Fitting a small helical binder to a MafI family immunity protein

How do you grip a surface crowded with charges of both signs? The site on our target, a MafI family immunity protein from an unclassified Chryseobacterium, mixes aspartates and glutamates with lysines, tyrosines and prolines. Charged groups there are already well served by water, so a binder must offer them partners worth the exchange.

The target sequence is: MKLEDKILEIINVIESKHLNDPTKSDDYDEITNLLLSDVNQTIHVIENLNLDNLEHISSDFEELSYKFQSKEFVECLKKLEEKYPKKMSPEIQKGIEAYYGD

Our starting design, an 86-residue minibinder, is: SREELEEIIDFFIEKKLSNRPEELKVKVRKLAYRAIKDLGDEEEPKIKVAKKVLKVLGMKDKTDEELIEKVKEVIKEFKKELAAKQ

Predicted complex (target, then binder):
Amino acid sequence: MKLEDKILEIINVIESKHLNDPTKSDDYDEITNLLLSDVNQTIHVIENLNLDNLEHISSDFEELSYKFQSKEFVECLKKLEEKYPKKMSPEIQKGIEAYYGD
Amino acid sequence: SREELEEIIDFFIEKKLSNRPEELKVKVRKLAYRAIKDLGDEEEPKIKVAKKVLKVLGMKDKTDEELIEKVKEVIKEFKKELAAKQ
């Protein structure tokens, strides 16, 4: 199963739960762990998810960037802000700032 | 106002955790941003959960892991309280 398919399956589980279901945090943790596994696959996922699904994972952008320390991931986030202006700007900005390399 | 609340959260994270490792700030910020996004459109619950998280950050003598676990705990307990009111 492709990473994108695993992420979409978990998002579907989250969307099936009540708004304030406390178990959603476990689902989001699973998404985080899956996305941390590979920077190139994660870039591919971000490039192919629609906006509604991206908003489920946008809170991970800073941690992903911090852990990956990847210029390519930062460029992915910059393109995402251009594609969807003002939709995920705080999360994208934190992801850009979490990269300390040149 | 979600963006405004996130900016306030950032300010207090940097202030209260200024002498702590950056990884702690990253993890706490993720948990706080996710909690306020996940609570839907009503502003009052978002403000309440943000205040609870920021209160945890004032706890002295806690390890990074203890702070992270306490932040997770207060968010989870708040969500249980909201679910019980429905």

Binder helix 2 makes most of the starting contacts, with helices 1 and 4 adding others. Every structure and effect here is computed by prediction, and none is measured. Each step is compared with the best design so far, and its substitutions are dropped unless we say otherwise.

True or false: R34H, in helix 2, would cost the binder some of its binding?

Result: True, predicted binding is lost. The arginine rests against the target's Y28 and forms salt bridges with D29 and D60. Histidine touches Y28 and S59 but, being shorter and mostly neutral, makes neither bridge. Binder K30 picks up the target's D60, apparently without making up the difference.

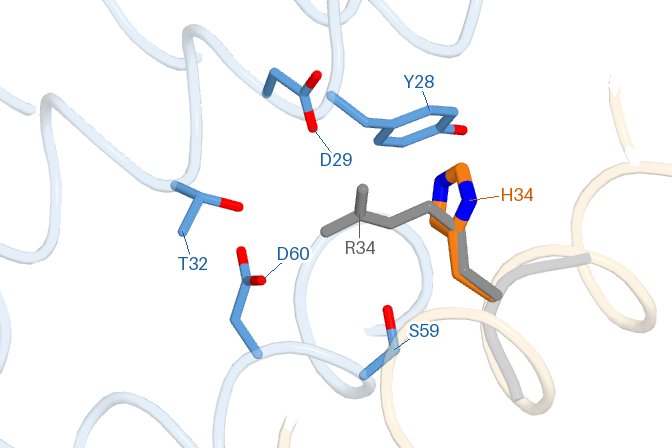
R34H near the target's Y28, D29 and D60, with the old side chain gray, the new one orange and target residues blue. Dashes in these pictures mark polar contacts in a single prediction; the description keeps to bonds found in a majority of the models.

Does R29E, also in helix 2, help or harm binding?

Result: It harms predicted binding badly. The arginine pairs with the target's E62 and lies against K94. Glutamate might suit K94 but would probably repel E62. The variant cannot be placed reliably, so its contacts are unknown.

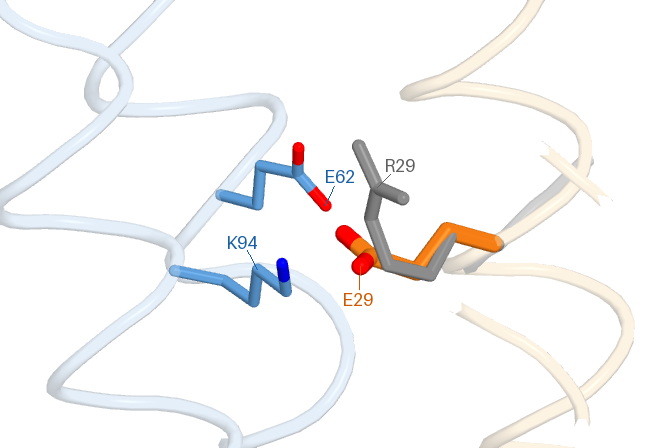
R29E laid onto the earlier design's pose, beside the target's E62 and K94.

What does E23L+V26H, early in helix 2, do to the interaction?

Result: It loosens the modelled interaction. Leucine keeps the glutamate's contact with the target's Y66 but only leans on K67, giving up a salt bridge. Valine fits against the target's E62, E63 and Y66; histidine hydrogen-bonds to E62 and keeps Y66 but leaves E63. Either substitution could be responsible.

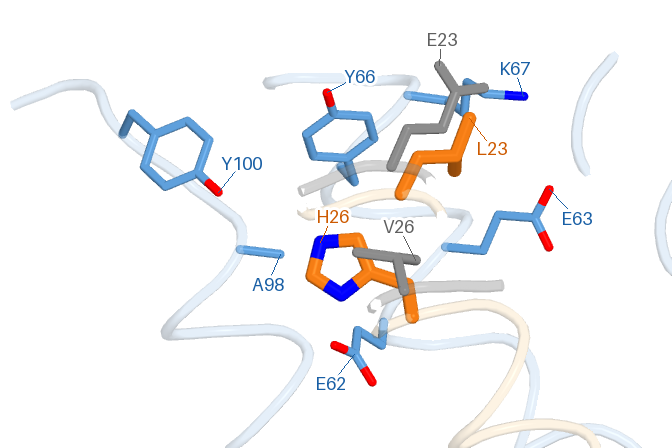
E23L+V26H with the target's E62, E63, Y66 and K67.

How does R34Q affect affinity for the target?

Result: Predicted affinity decreases. Like histidine, glutamine touches the target's Y28 and S59 and loses the bridges to D29 and D60. The two results suggest that this acidic pair wants a long, positively charged partner.

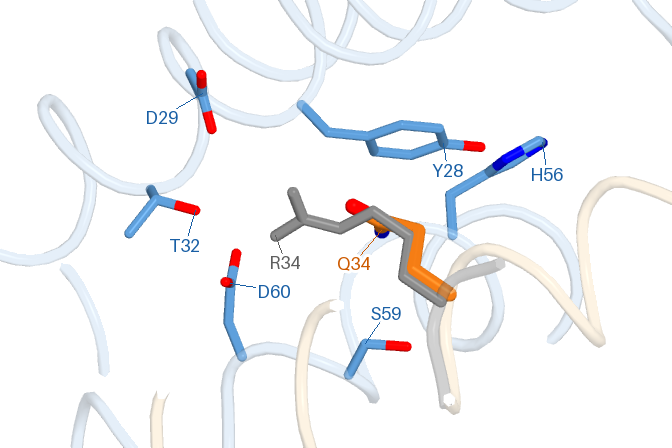
R34Q among the target's Y28, D29, S59 and D60.

What is your call on E6M, in helix 1: keep, cut or indifferent?

Result: Keep; predicted binding improves greatly, and we carry E6M forward. The glutamate sits close to the target's E91, acid against acid. Methionine removes that likely repulsion and lays a nonpolar chain on P90. Elsewhere, binder R2 reaches the backbone of the target's K87, binder K72 pairs with D29, and binder K79 meets N20.

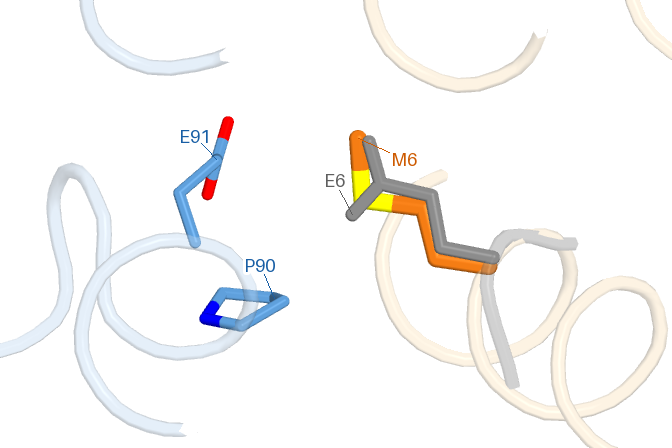
E6M beside the target's P90 and E91.

Where does R2I+K79L, in helices 1 and 4, belong: stronger binder, weaker binder or no change?

Result: A much weaker binder, by prediction. Isoleucine makes no lasting contact, forfeiting the arginine's bridge to the target's E91 and hydrogen bond to the K87 backbone. Position 79 shifts from the target's N20 to P22. Binder M6 also leaves P90 and binder K37 loses E91, so the blame cannot be divided.

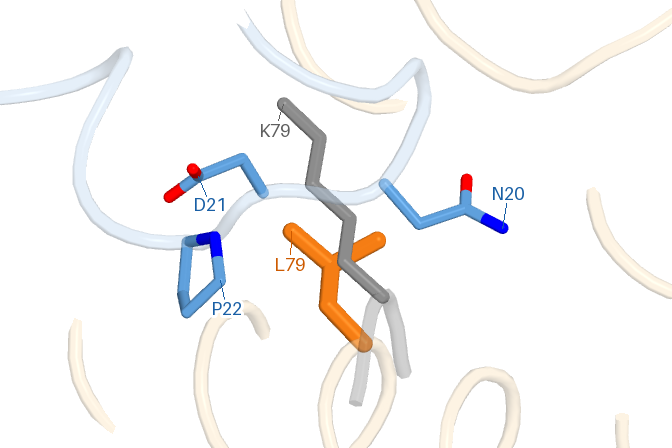
The K79L substitution near the target's N20, D21 and P22.

True or false: D38V, in helix 2, would cost some binding?

Result: True, and the predicted loss is large. The aspartate forms a salt bridge with the target's K24. Short, branched valine makes no contact with that lysine and only grazes L19 and Y28.

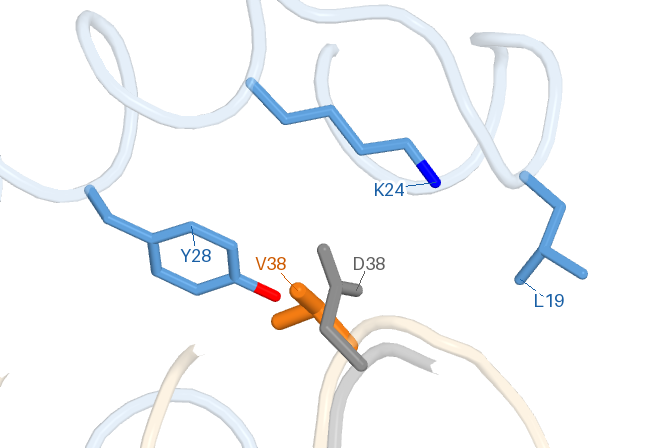
D38V with the target's L19, K24 and Y28.

Does Y33F, in helix 2, help or harm?

Result: Neither, really, in the prediction. Both rings brush the target's S59, E91 and K94, and only tyrosine also brushes P90. The hydroxyl seems to contribute little.

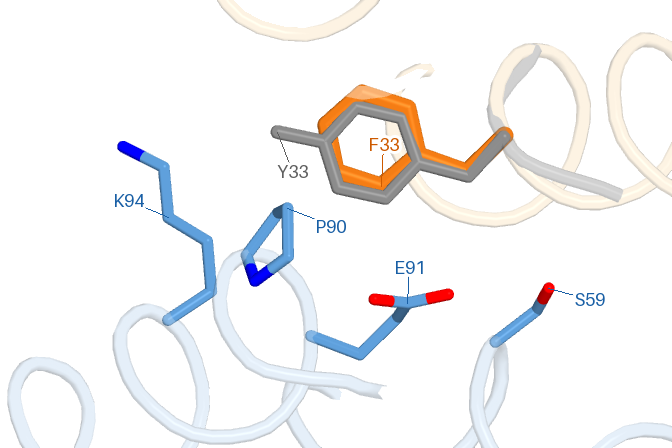
Y33F near the target's S59, P90, E91 and K94.

What does D10S, in helix 1, do to the interaction?

Result: It tightens the predicted interaction, and D10S joins E6M in the best design so far. The aspartate forms a salt bridge with the target's K94, which serine scarcely reaches. Binder R2 and K79 lose contacts too. The contacts do not explain this gain, though shedding an acid may suit a largely acidic site.

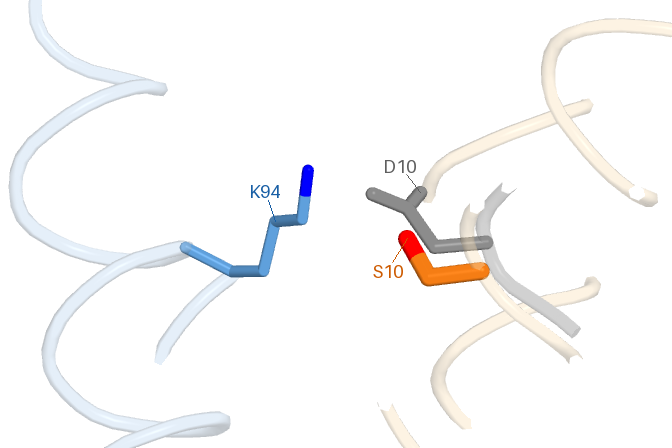
D10S beside the target's K94.

How does D38M affect affinity?

Result: There is no discernible effect on computed affinity. Methionine gives up the bridge to the target's K24 but lies against both K24 and Y28. Recall that valine hardly touches anything here: a longer chain can apparently replace the charge pair with packing.

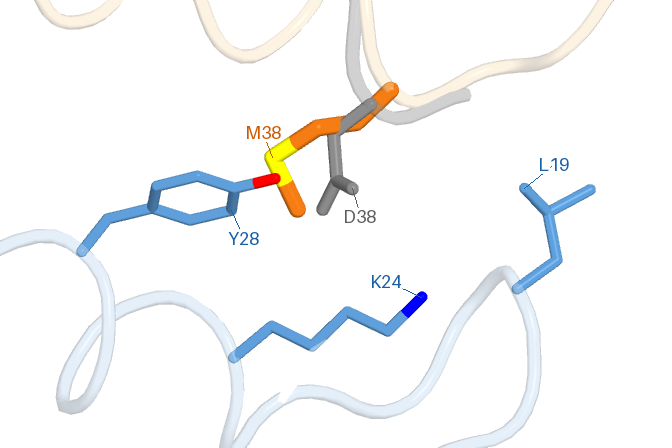
D38M with the target's L19, K24 and Y28.

Keep, cut or indifferent: what about M6H?

Result: Cut; predicted binding worsens sharply. Methionine now covers the target's P90 and E91, whereas histidine touches only P90, and binder Y33 slips off that proline. Histidine is no acid, so this position probably values a flexible, nonpolar chain as well as relief from repulsion.

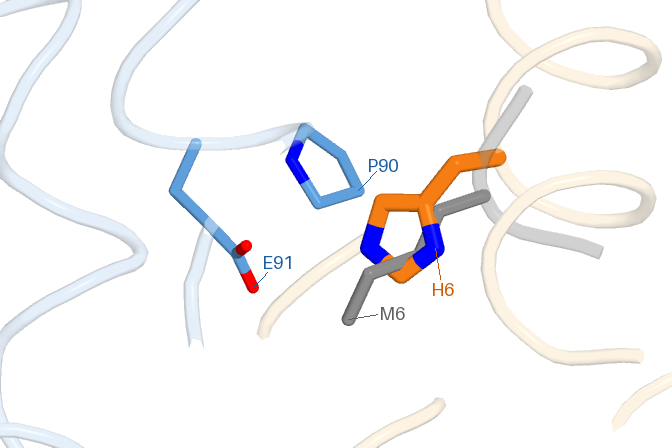
M6H beside the target's P90 and E91.

Is R29L a stronger binder, a weaker one or no change?

Result: Far weaker in the prediction, with no dependable placement from which to read contacts. Leucine cannot reproduce the arginine's bridge to the target's E62. Since neutral and acidic replacements both fare badly, that bridge seems to matter more than the like charge of the target's nearby K94.

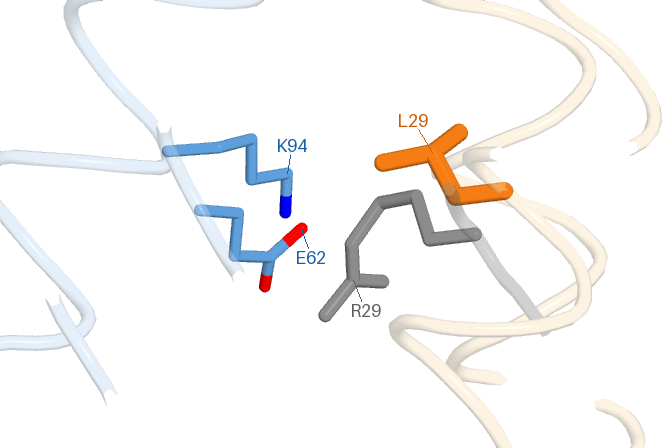
R29L with the target's E62 and K94.

True or false: E3K+Y33V, in helices 1 and 2, would cost some binding?

Result: True, much predicted binding is lost. Position 3 touches the target's P90 as either glutamate or lysine. Valine leaves the tyrosine's contact with P90 and sits against S59 and E91. Losing the ring may hurt, but so may the charge reversal.

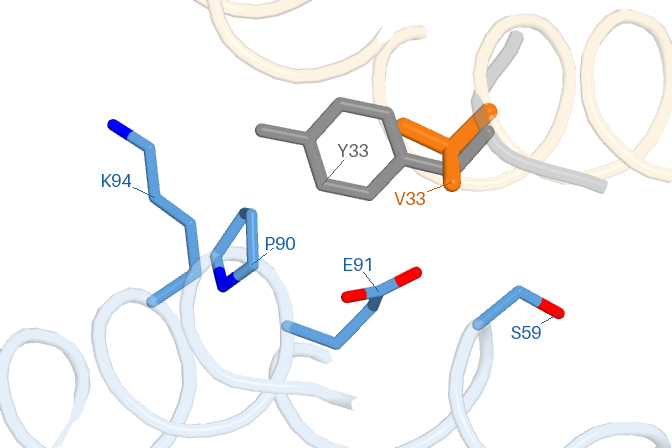
The Y33V substitution near the target's S59, P90, E91 and K94.

Does E23Q help or harm?

Result: It harms predicted binding severely, and the variant's position on the target is too uncertain to describe. The glutamate lies on the target's Y66 and pairs with K67. Glutamine has nearly the same shape without the charge, which points to the salt bridge, also missing with leucine.

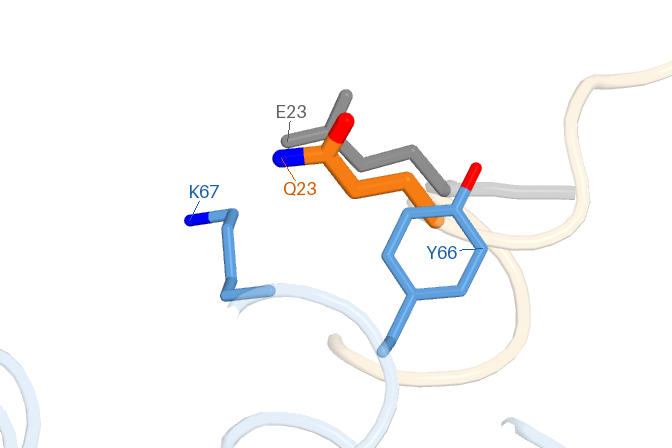
E23Q with the target's Y66 and K67.

What does R29M+Y33Q do to the interaction?

Result: It loosens the modelled interaction greatly. Methionine merely skims the target's E62 and K94, without the arginine's bridge, while glutamine leaves P90 and skims S59 and E91. This fits the other losses at position 29, although the glutamine's share is unknown.

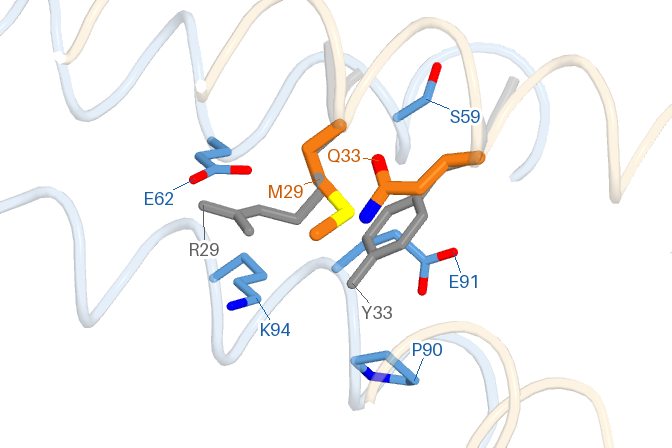
R29M+Y33Q among the target's S59, E62, P90, E91 and K94.

How does K37R+E42Q, in helix 2 and a loop, affect affinity?

Result: Predicted affinity increases, and both substitutions are carried forward. The lysine bridges to the target's E91 and hydrogen-bonds to S58 and the E55 backbone. Arginine keeps E91 and S58, forms a salt bridge with E55 and reaches the K87 backbone, as its broad, charged tip allows. Position 42 has no stable contact before or after, but it does shed a negative charge, so neither substitution earns sole credit.

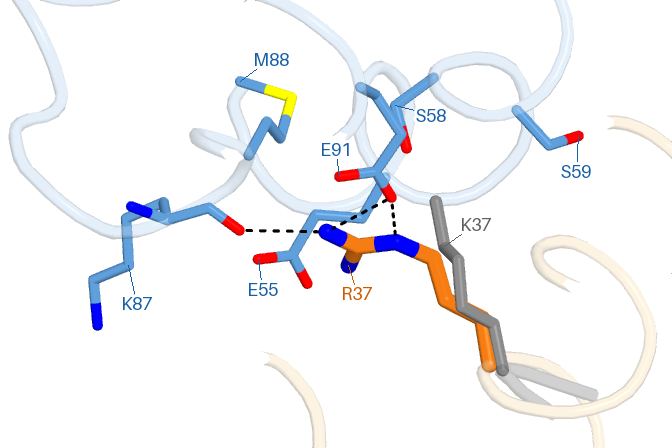
The K37R substitution among the target's E55, S58, K87 and E91.

What is your call on E7R, in helix 1: keep, cut or indifferent?

Result: Indifferent; predicted binding is flat. Neither side chain holds a contact with the target, so simply making the binder more positive does not appear to be enough.

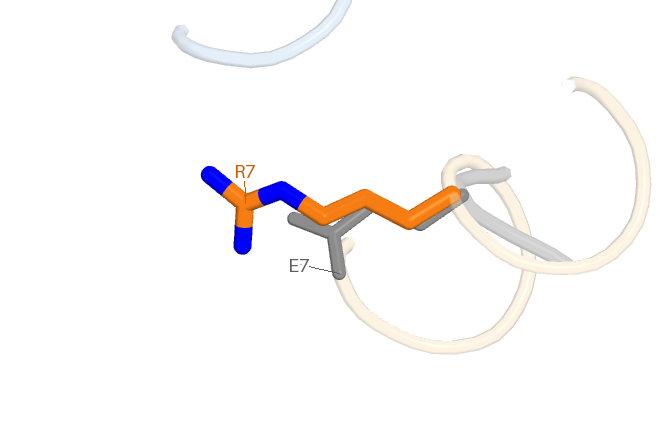
E7R, with no target residue close enough to draw.

Which bin takes K85A, in helix 4: stronger, weaker or no change?

Result: No change is predicted. Both lysine and alanine stay clear of the target, and small contact gains by binder R37 and K79 make no evident difference.

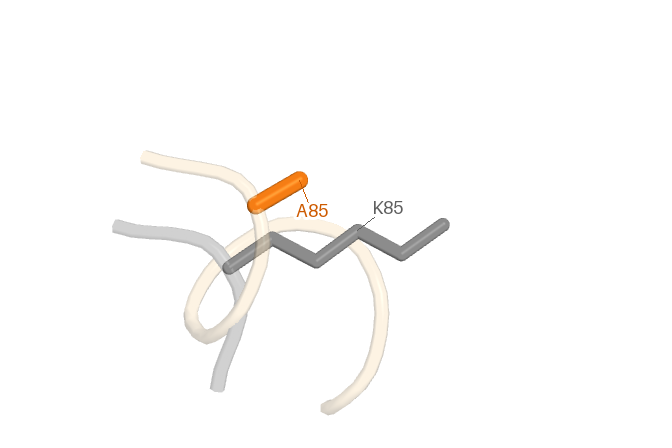
K85A, with no target residue near enough to show.

True or false: K30H, in helix 2, would cost some binding?

Result: True, predicted binding falls. The lysine touches the target's S59 and bridges to E63. Histidine rests on T32, S59 and D60 and hydrogen-bonds to D60, E63 and the S59 backbone, but the salt bridge goes, and binder M6 loses the target's P90 and E91. Those losses may outweigh the added hydrogen bonds.

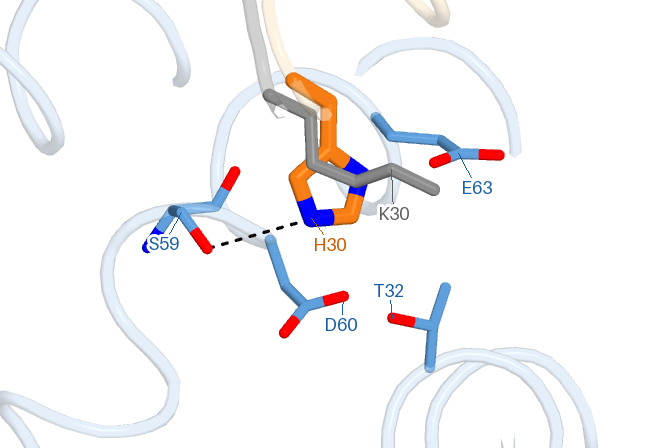
K30H with the target's T32, S59, D60 and E63.

The best design overall carries E6M+D10S+K37R+E42Q. It is predicted to bind far better than the start, with a confidently modelled interface.

Its sequence is: SREELMEIISFFIEKKLSNRPEELKVKVRKLAYRAIRDLGDQEEPKIKVAKKVLKVLGMKDKTDEELIEKVKEVIKEFKKELAAKQ

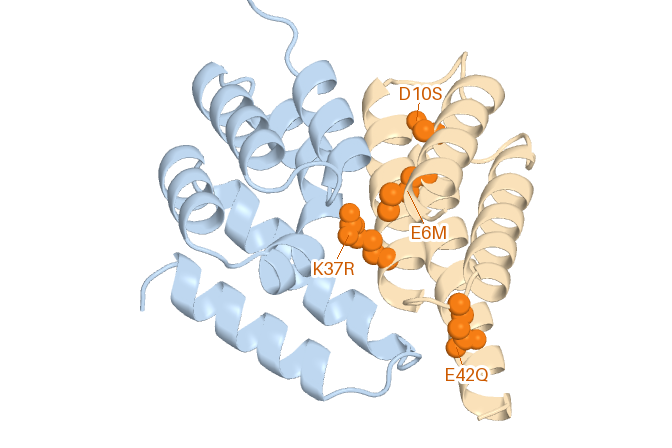
The final complex, with the target pale blue, the binder pale orange and the side chains that differ from the start as orange spheres.

So what does this target want? The predictions favor matched charges along binder helix 2: glutamate at 23 for the target's K67, arginine at 29 for E62, lysine at 30 for E63, and arginine at 34 for D29 and D60. Arginine at 37, tested only alongside Q42, spans the target's E55 and E91. In helix 1, they favor methionine at 6 against the target's P90 and serine over aspartate at 10. Either tyrosine or phenylalanine serves at 33, and either aspartate or methionine at 38, while positions 7 and 85 tolerate the changes tried.

The predictions argue against neutralizing the charges at binder positions 23, 29, 30 and 34, even in return for extra hydrogen bonds, and against glutamate or histidine at 6 and valine at 38.